# Mutating a nanobody against an Hpt domain-containing protein

The target was an Hpt domain-containing protein from Gammaproteobacteria.

Target sequence, possibly a single domain of the protein: MIEAEDAVNYDALGALRSVLGLEFADLIRDFNEQMATGLARMEFALAQQDSARIRSIAHTLKGSALSLHCKPLADCCARVERGADQLAVGNEGSLLEDLRDSVRATVRAIDDWIG

Starting nanobody, numbered sequentially rather than by an antibody scheme: QVQLVESGGSLVQPGGSLRLSCAASGRTSSIEAMGWFRQAPGKEREFVAAISRDGDSTNYADSAKGRFTLSRDNTKNTVYLQMNSLKPDDTAVYYCAASGKAFLTRLASLYDYWGQGTQVTVSS

Computed backbone of the complex, before any changes:
């Protein structure tokens, strides 16, 4: 149960916006694209039962979420990273759906905050 | 510290192919993303592509999609940019860059380490 305001540390994100100025929108676009392609590549890795690749992709998405101060998303990525072996054999099916939901919530929260 | 050395820049004809390499040395365990930028004379530095530490995630500029492939040799600290269907507009100095952040971003200001560049010239 993550509320939109809890999905992101808005004070930290605001500080980053101040430093980057006009480039902030480009960073957010790159982040959103990275999340979307990461999910797609994770689906492909799951279809190949490739737990190492699931783990690697989750690790990268976690790092990006932490860098953008999106702790709930980073925590979700960490759970996928830890559960990669179980995901690969068809277990823990809710983990991937939870990640998808967390990405959606985070992207929405940032978009709403930007206005 | 991390050092990046590019190689492979050359003169090629339009439609040709070229493979650039970037070898990383030093404290390479701190690198979470590597990428390529390019700069033509009189133009701003332009993002080309970026790849995650493990090679499993990439981001490509629109101008590179479908023509360029970025890959990583996991036994060497080296990334490769395979450039196909080269056009005169691809003429530039190509710079390798690396970041301690996992962003696969087009923002040059977020990359901490840079190579000295390698010249690619596409001309008949």

All structures and binding effects described here were predicted by computation, and none was measured in an experiment.

## Step 1: R106N

Binder R106, in CDR3, made a salt bridge and a backbone hydrogen bond with target D30, close to the like-charged target R29. The predicted effect of asparagine was strongly negative, and the starting design remained the incumbent. The mutant could not be placed reliably on the target, so it was unclear whether losing arginine or introducing asparagine was responsible.

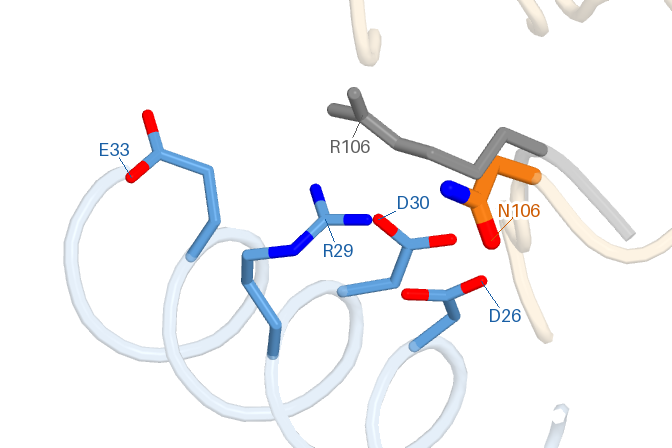
R106N near target D26, R29, D30 and E33, with the old side chain gray, the new one orange and target residues blue. Each close-up shows one of several predicted models, with close polar atoms joined by dashes; the text counts only contacts that most of the models share.

## Step 2: D56S

Binder D56, in CDR2, formed a salt bridge with target R53, a hydrogen bond with target S56 and a backbone hydrogen bond with target R41. Serine was expected to hurt and was dropped. Only the backbone bond survived, suggesting that a short, neutral side chain was a poor match for this basic patch.

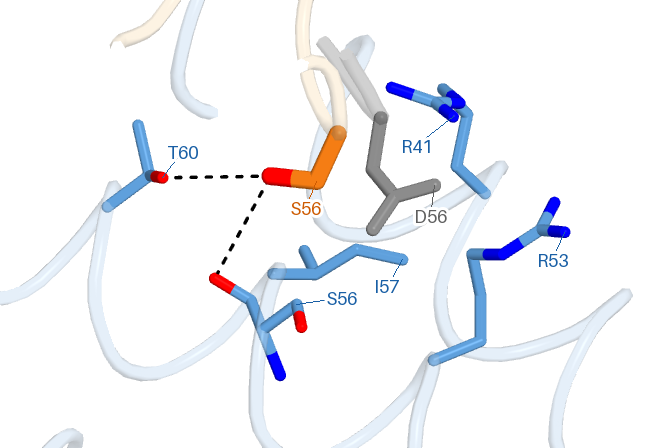
D56S beside target R41, R53 and S56.

## Step 3: L107F

In CDR3, binder L107 nestled against target L20, E23, D26 and L27. Phenylalanine was predicted to destabilize the complex severely, so leucine stayed. No dependable binding geometry emerged, though the rigid ring may have been too bulky for this helical surface.

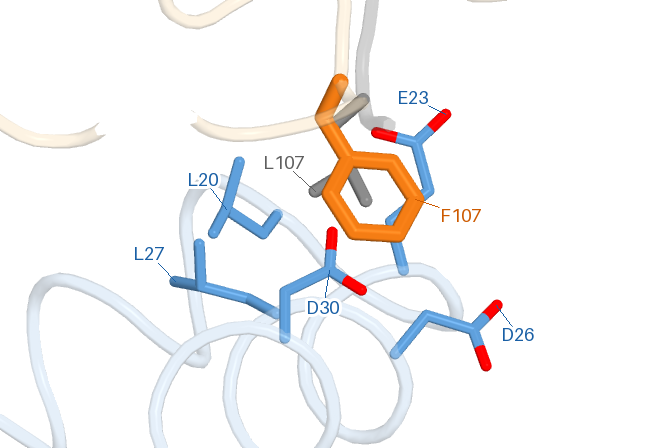
L107F among target L20, E23, D26 and L27.

## Step 4: L104A

Binder L104, also in CDR3, only grazed target D30 and Q34. With alanine the modelled interface deteriorated sharply, and the mutation was discarded. The mutant had no trustworthy placement, and leucine's sparse contacts did not explain the loss. It may have supported the shape of the loop.

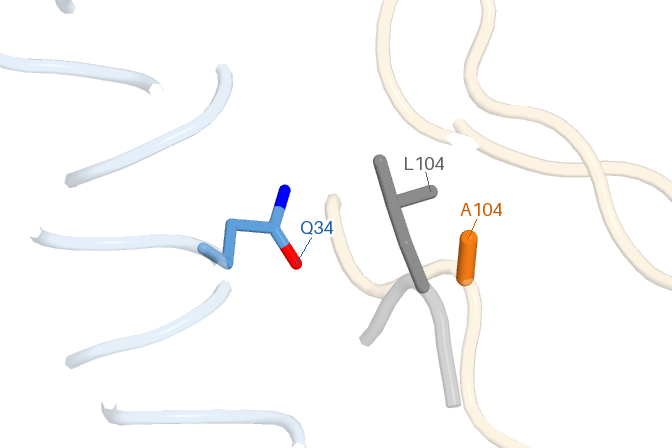
L104A next to target Q34.

## Step 5: S57D

Binder S57, in CDR2, lay just within reach of target R41 and T60. The predicted effect of aspartate was neutral, leaving the incumbent in place. The new side chain formed a salt bridge with R41 and rested against T60, but the cost of stripping water from a carboxylate may have cancelled those gains.

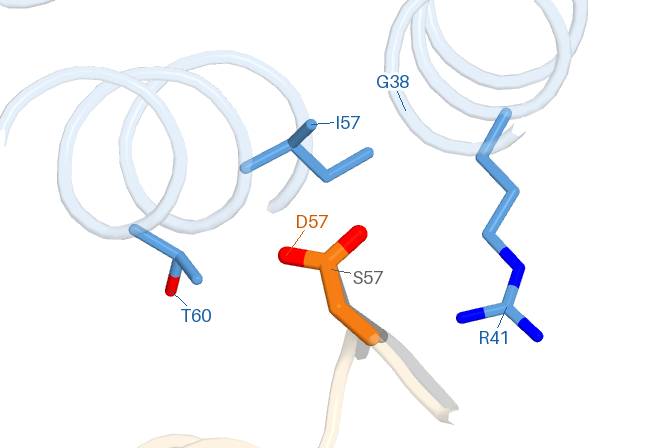
S57D with target G38, R41, I57 and T60.

## Step 6: D56E

This mutation lengthened binder D56, the acid that engaged target R41, R53 and S56. It was expected neither to help nor to hurt, and was not kept. Glutamate formed salt bridges with both target arginines, but target S56 lost its hydrogen bonds to binder positions 56 and 54. The trade appeared to be even.

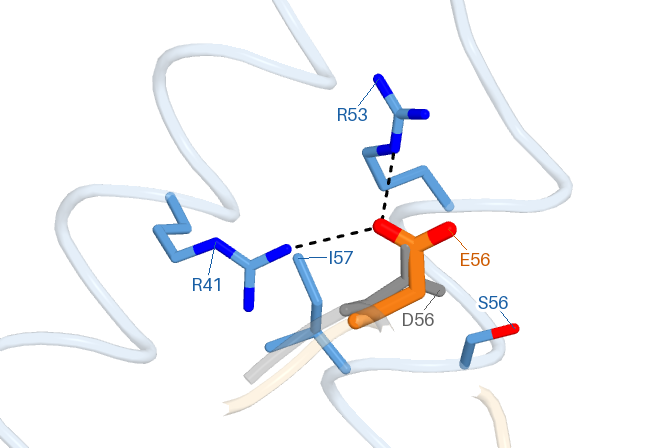
D56E near target R41, R53 and S56.

## Step 7: A102V

Binder A102, in CDR3, sat against target G63 and made a backbone hydrogen bond with target Q34. Valine was predicted to destabilize the complex and was rejected. It reached target T60 as well as G63, but the bond to Q34 disappeared and other CDR3 contacts shifted, with binder L110 leaving target L27. The branched side chain probably displaced the loop.

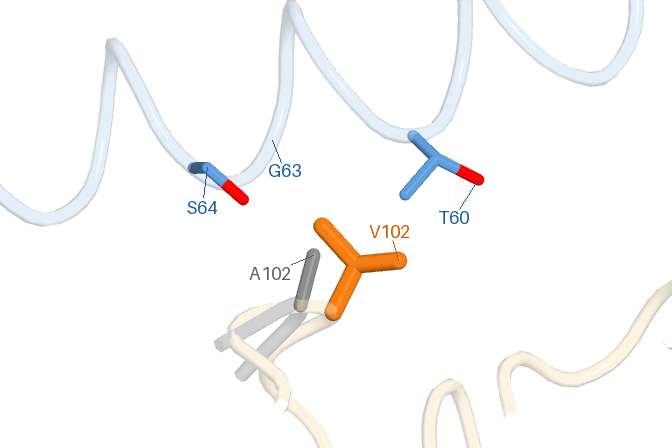
A102V facing target T60, G63 and S64.

## Step 8: S109R

Binder S109, in CDR3, was hydrogen-bonded to target E23. With arginine the modelled interface improved, and this design became the incumbent. R109 formed a salt bridge with E23, lay along target L20 and hydrogen-bonded to the backbone of target V19 and L20. Its length and positive charge likely suited a site offering both an acid and exposed backbone.

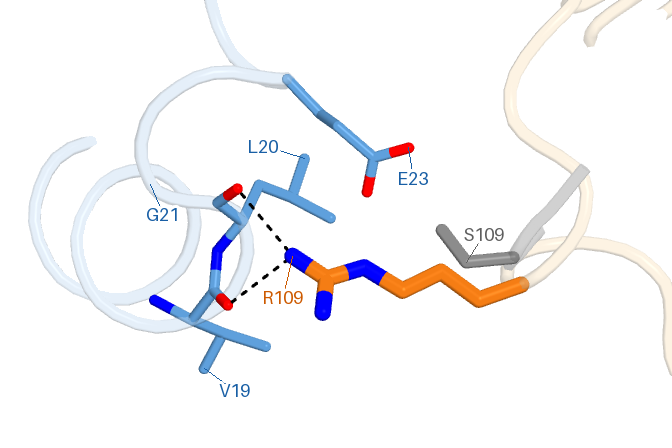
S109R alongside target V19, L20, G21 and E23.

## Step 9: F103L

In the incumbent, binder F103 of CDR3 contacted target L27, F31 and S64. The predicted effect of leucine was strongly positive, and it was carried forward.

Leucine kept the same partners, while contacts changed in CDR2. Binder R53 gained a hydrogen bond and close contact with target H59, and binder D56 met target I57 but lost its salt bridge to target R53. Binder D54 also lost its hydrogen bond. The local contacts did not explain the gain, although a smaller hydrophobic group may have let the nanobody settle differently.

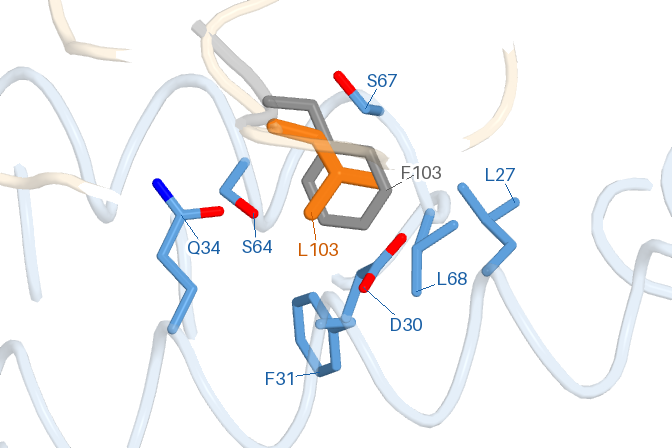
F103L amid target L27, F31, Q34 and S64.

## Step 10: D56H

Binder D56 by then touched target S56 and I57 and hydrogen-bonded to target T60. Histidine was expected to hurt, so aspartate remained. The ring leaned on and hydrogen-bonded to target R53, and a backbone bond to target R41 appeared, but binder R53 lost its packing with target H59. Together with the serine and glutamate variants, this suggested a preference for negative charge near the target's arginines, even without a direct salt bridge.

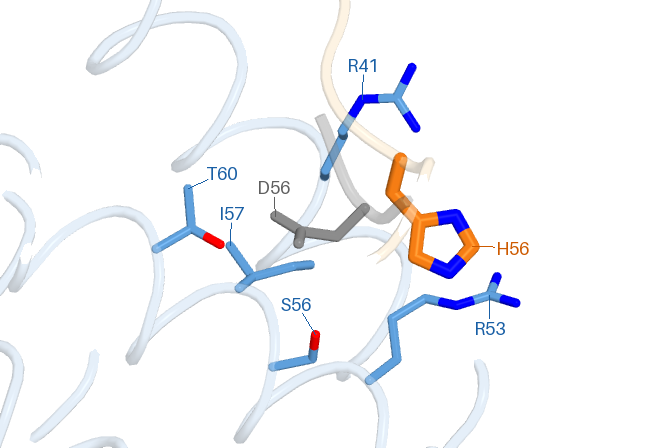
D56H with target R41, R53, S56, I57 and T60.

## Step 11: R53L

Binder R53, in CDR2, lay against target H59 and hydrogen-bonded to it. The modelled interface deteriorated with leucine, and the incumbent stood. Leucine found no lasting partner, and binder E32 also lost its hydrogen bond to H59, although binder D54 came into contact with that histidine. The site seemed to need arginine's reach and polar tip.

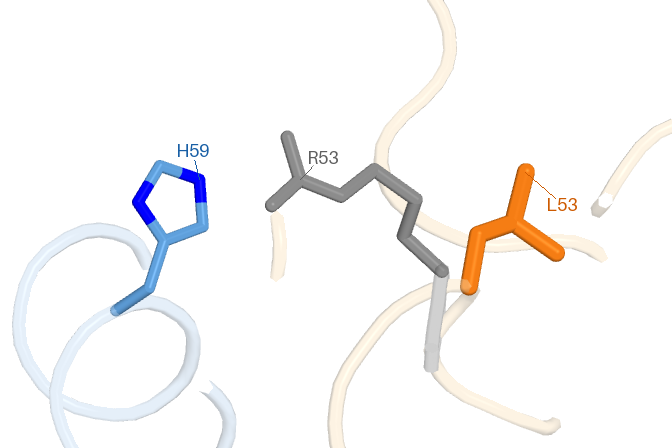
Binder mutation R53L beside target H59.

## Step 12: S57L

Binder S57 made only glancing contact with target T60. Leucine was predicted to stabilize the complex and joined the incumbent. It fitted against target G38, R41 and T60, and the salt bridge from binder D56 to target R53 returned as hydrogen bonds rearranged elsewhere. Since aspartate had made little difference here, covering this surface with a nonpolar group probably mattered more than pairing with R41's charge.

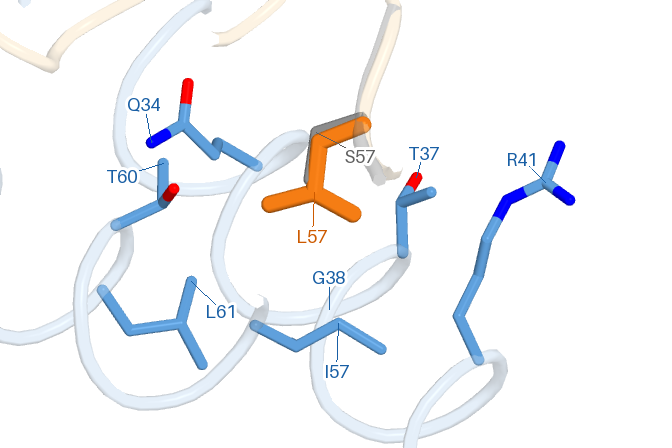
S57L among target G38, R41, I57 and T60.

## Step 13: L103I

Binder L103 touched target L27, F31, Q34 and S64, with a backbone hydrogen bond to S64. Isoleucine left the modelled interface about as favorable and was not adopted. It kept L27 and S64, exchanged F31 and Q34 for target S67 and L68, and binder A102 gained backbone hydrogen bonds. This patch apparently accepted either aliphatic shape.

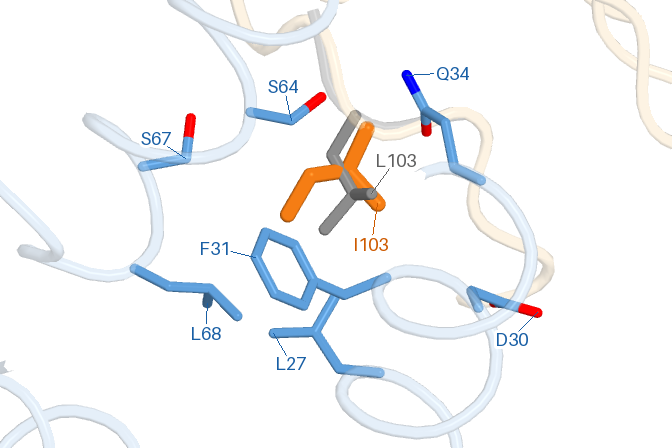
L103I with target L27, F31, Q34, S64, S67 and L68.

## Step 14: R106S

Binder R106 contacted target D26 and held its salt bridge to target D30, still near target R29. The predicted effect of serine was negligible, and arginine stayed. Serine retained the backbone hydrogen bond to D30 and added a side-chain bond, which, with less repulsion from R29, may have offset the lost salt bridge. Lost charge alone was therefore an unlikely explanation for the asparagine result, though that mutation was made in an earlier design.

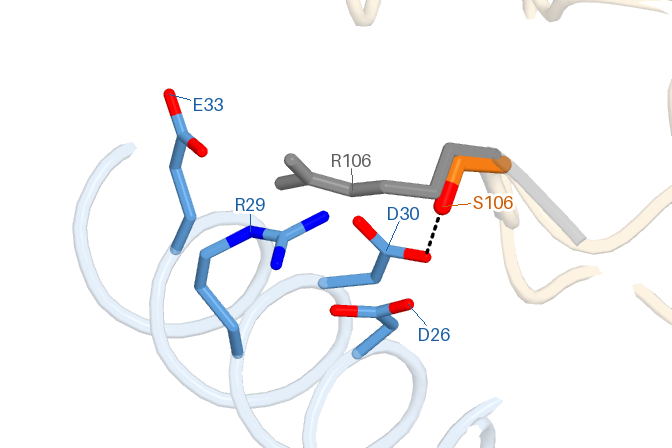
R106S near target D26, R29, D30 and E33.

## Step 15: D54G

Binder D54, in CDR2, touched and hydrogen-bonded to target S56. Glycine was predicted neither to stabilize nor to destabilize the complex, and the incumbent was retained. It scarcely reached S56, and binder R53 lost its packing with target H59. The aspartate's hydrogen bond probably contributed little, perhaps because water could replace it.

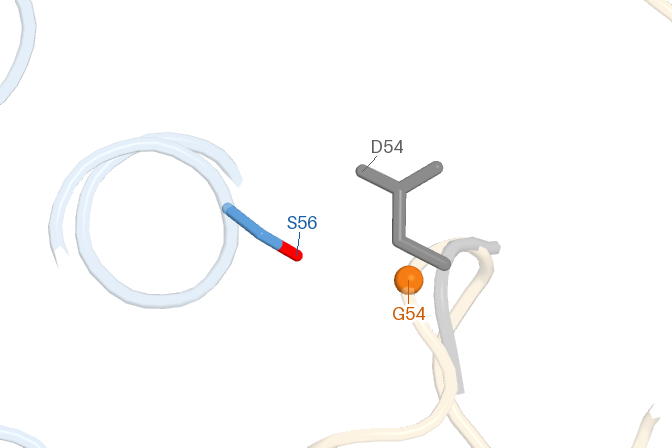
D54G next to target S56.

## Step 16: R109K

Binder R109 paired with target E23, lay along target L20 and hydrogen-bonded to the backbone of target V19. Lysine was expected to make little difference and was not taken up. It preserved the salt bridge and the L20 contact without the backbone bond, suggesting that length and charge were the useful features.

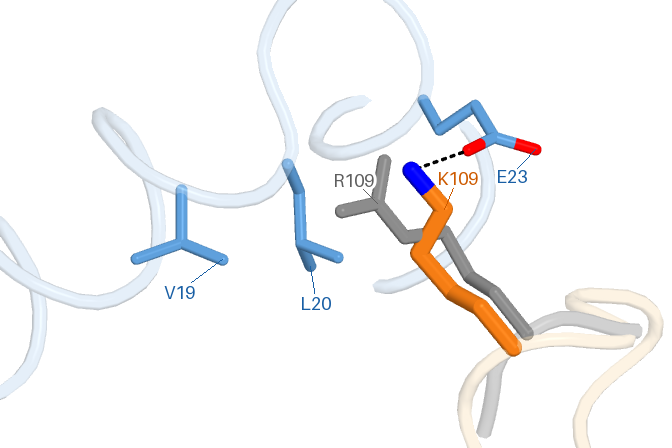
R109K alongside target V19, L20 and E23.

## The resulting design

The best design carried S57L, F103L and S109R, and its modelled interface was greatly improved over the start and confidently predicted.

Final sequence: QVQLVESGGSLVQPGGSLRLSCAASGRTSSIEAMGWFRQAPGKEREFVAAISRDGDLTNYADSAKGRFTLSRDNTKNTVYLQMNSLKPDDTAVYYCAASGKALLTRLARLYDYWGQGTQVTVSS

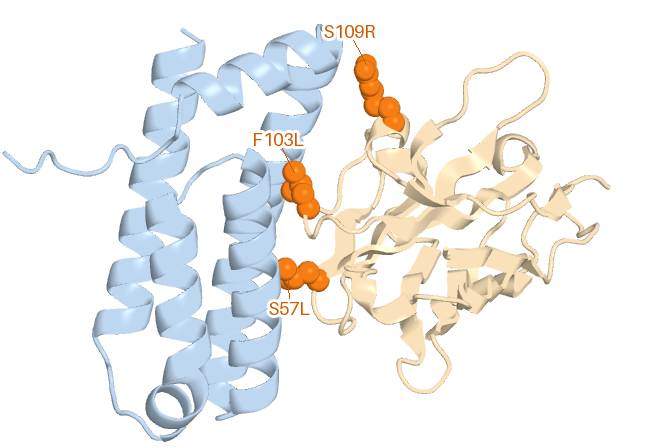
The whole final complex, with the target pale blue, the binder pale orange and the mutated side chains as orange spheres.

## What this target wants from a binder

In CDR3, the predictions favored leucine or isoleucine at binder position 103, against target L27 and S64, and a long cation at 109, beside target L20 and E23. They also favored keeping binder A102, L104 and L107. Position 106 accepted arginine or serine, each bonding to target D30.

In CDR2, they favored arginine at binder position 53 against target H59, an acid at 56 near target R41 and R53, and leucine at 57 over target G38, R41 and T60. Binder D54's side chain appeared dispensable.

The predictions argued against valine at binder position 102, aromatic bulk at 103 or 107, trimming 104 to alanine, asparagine at 106, leucine at 53 and removing the negative charge at 56.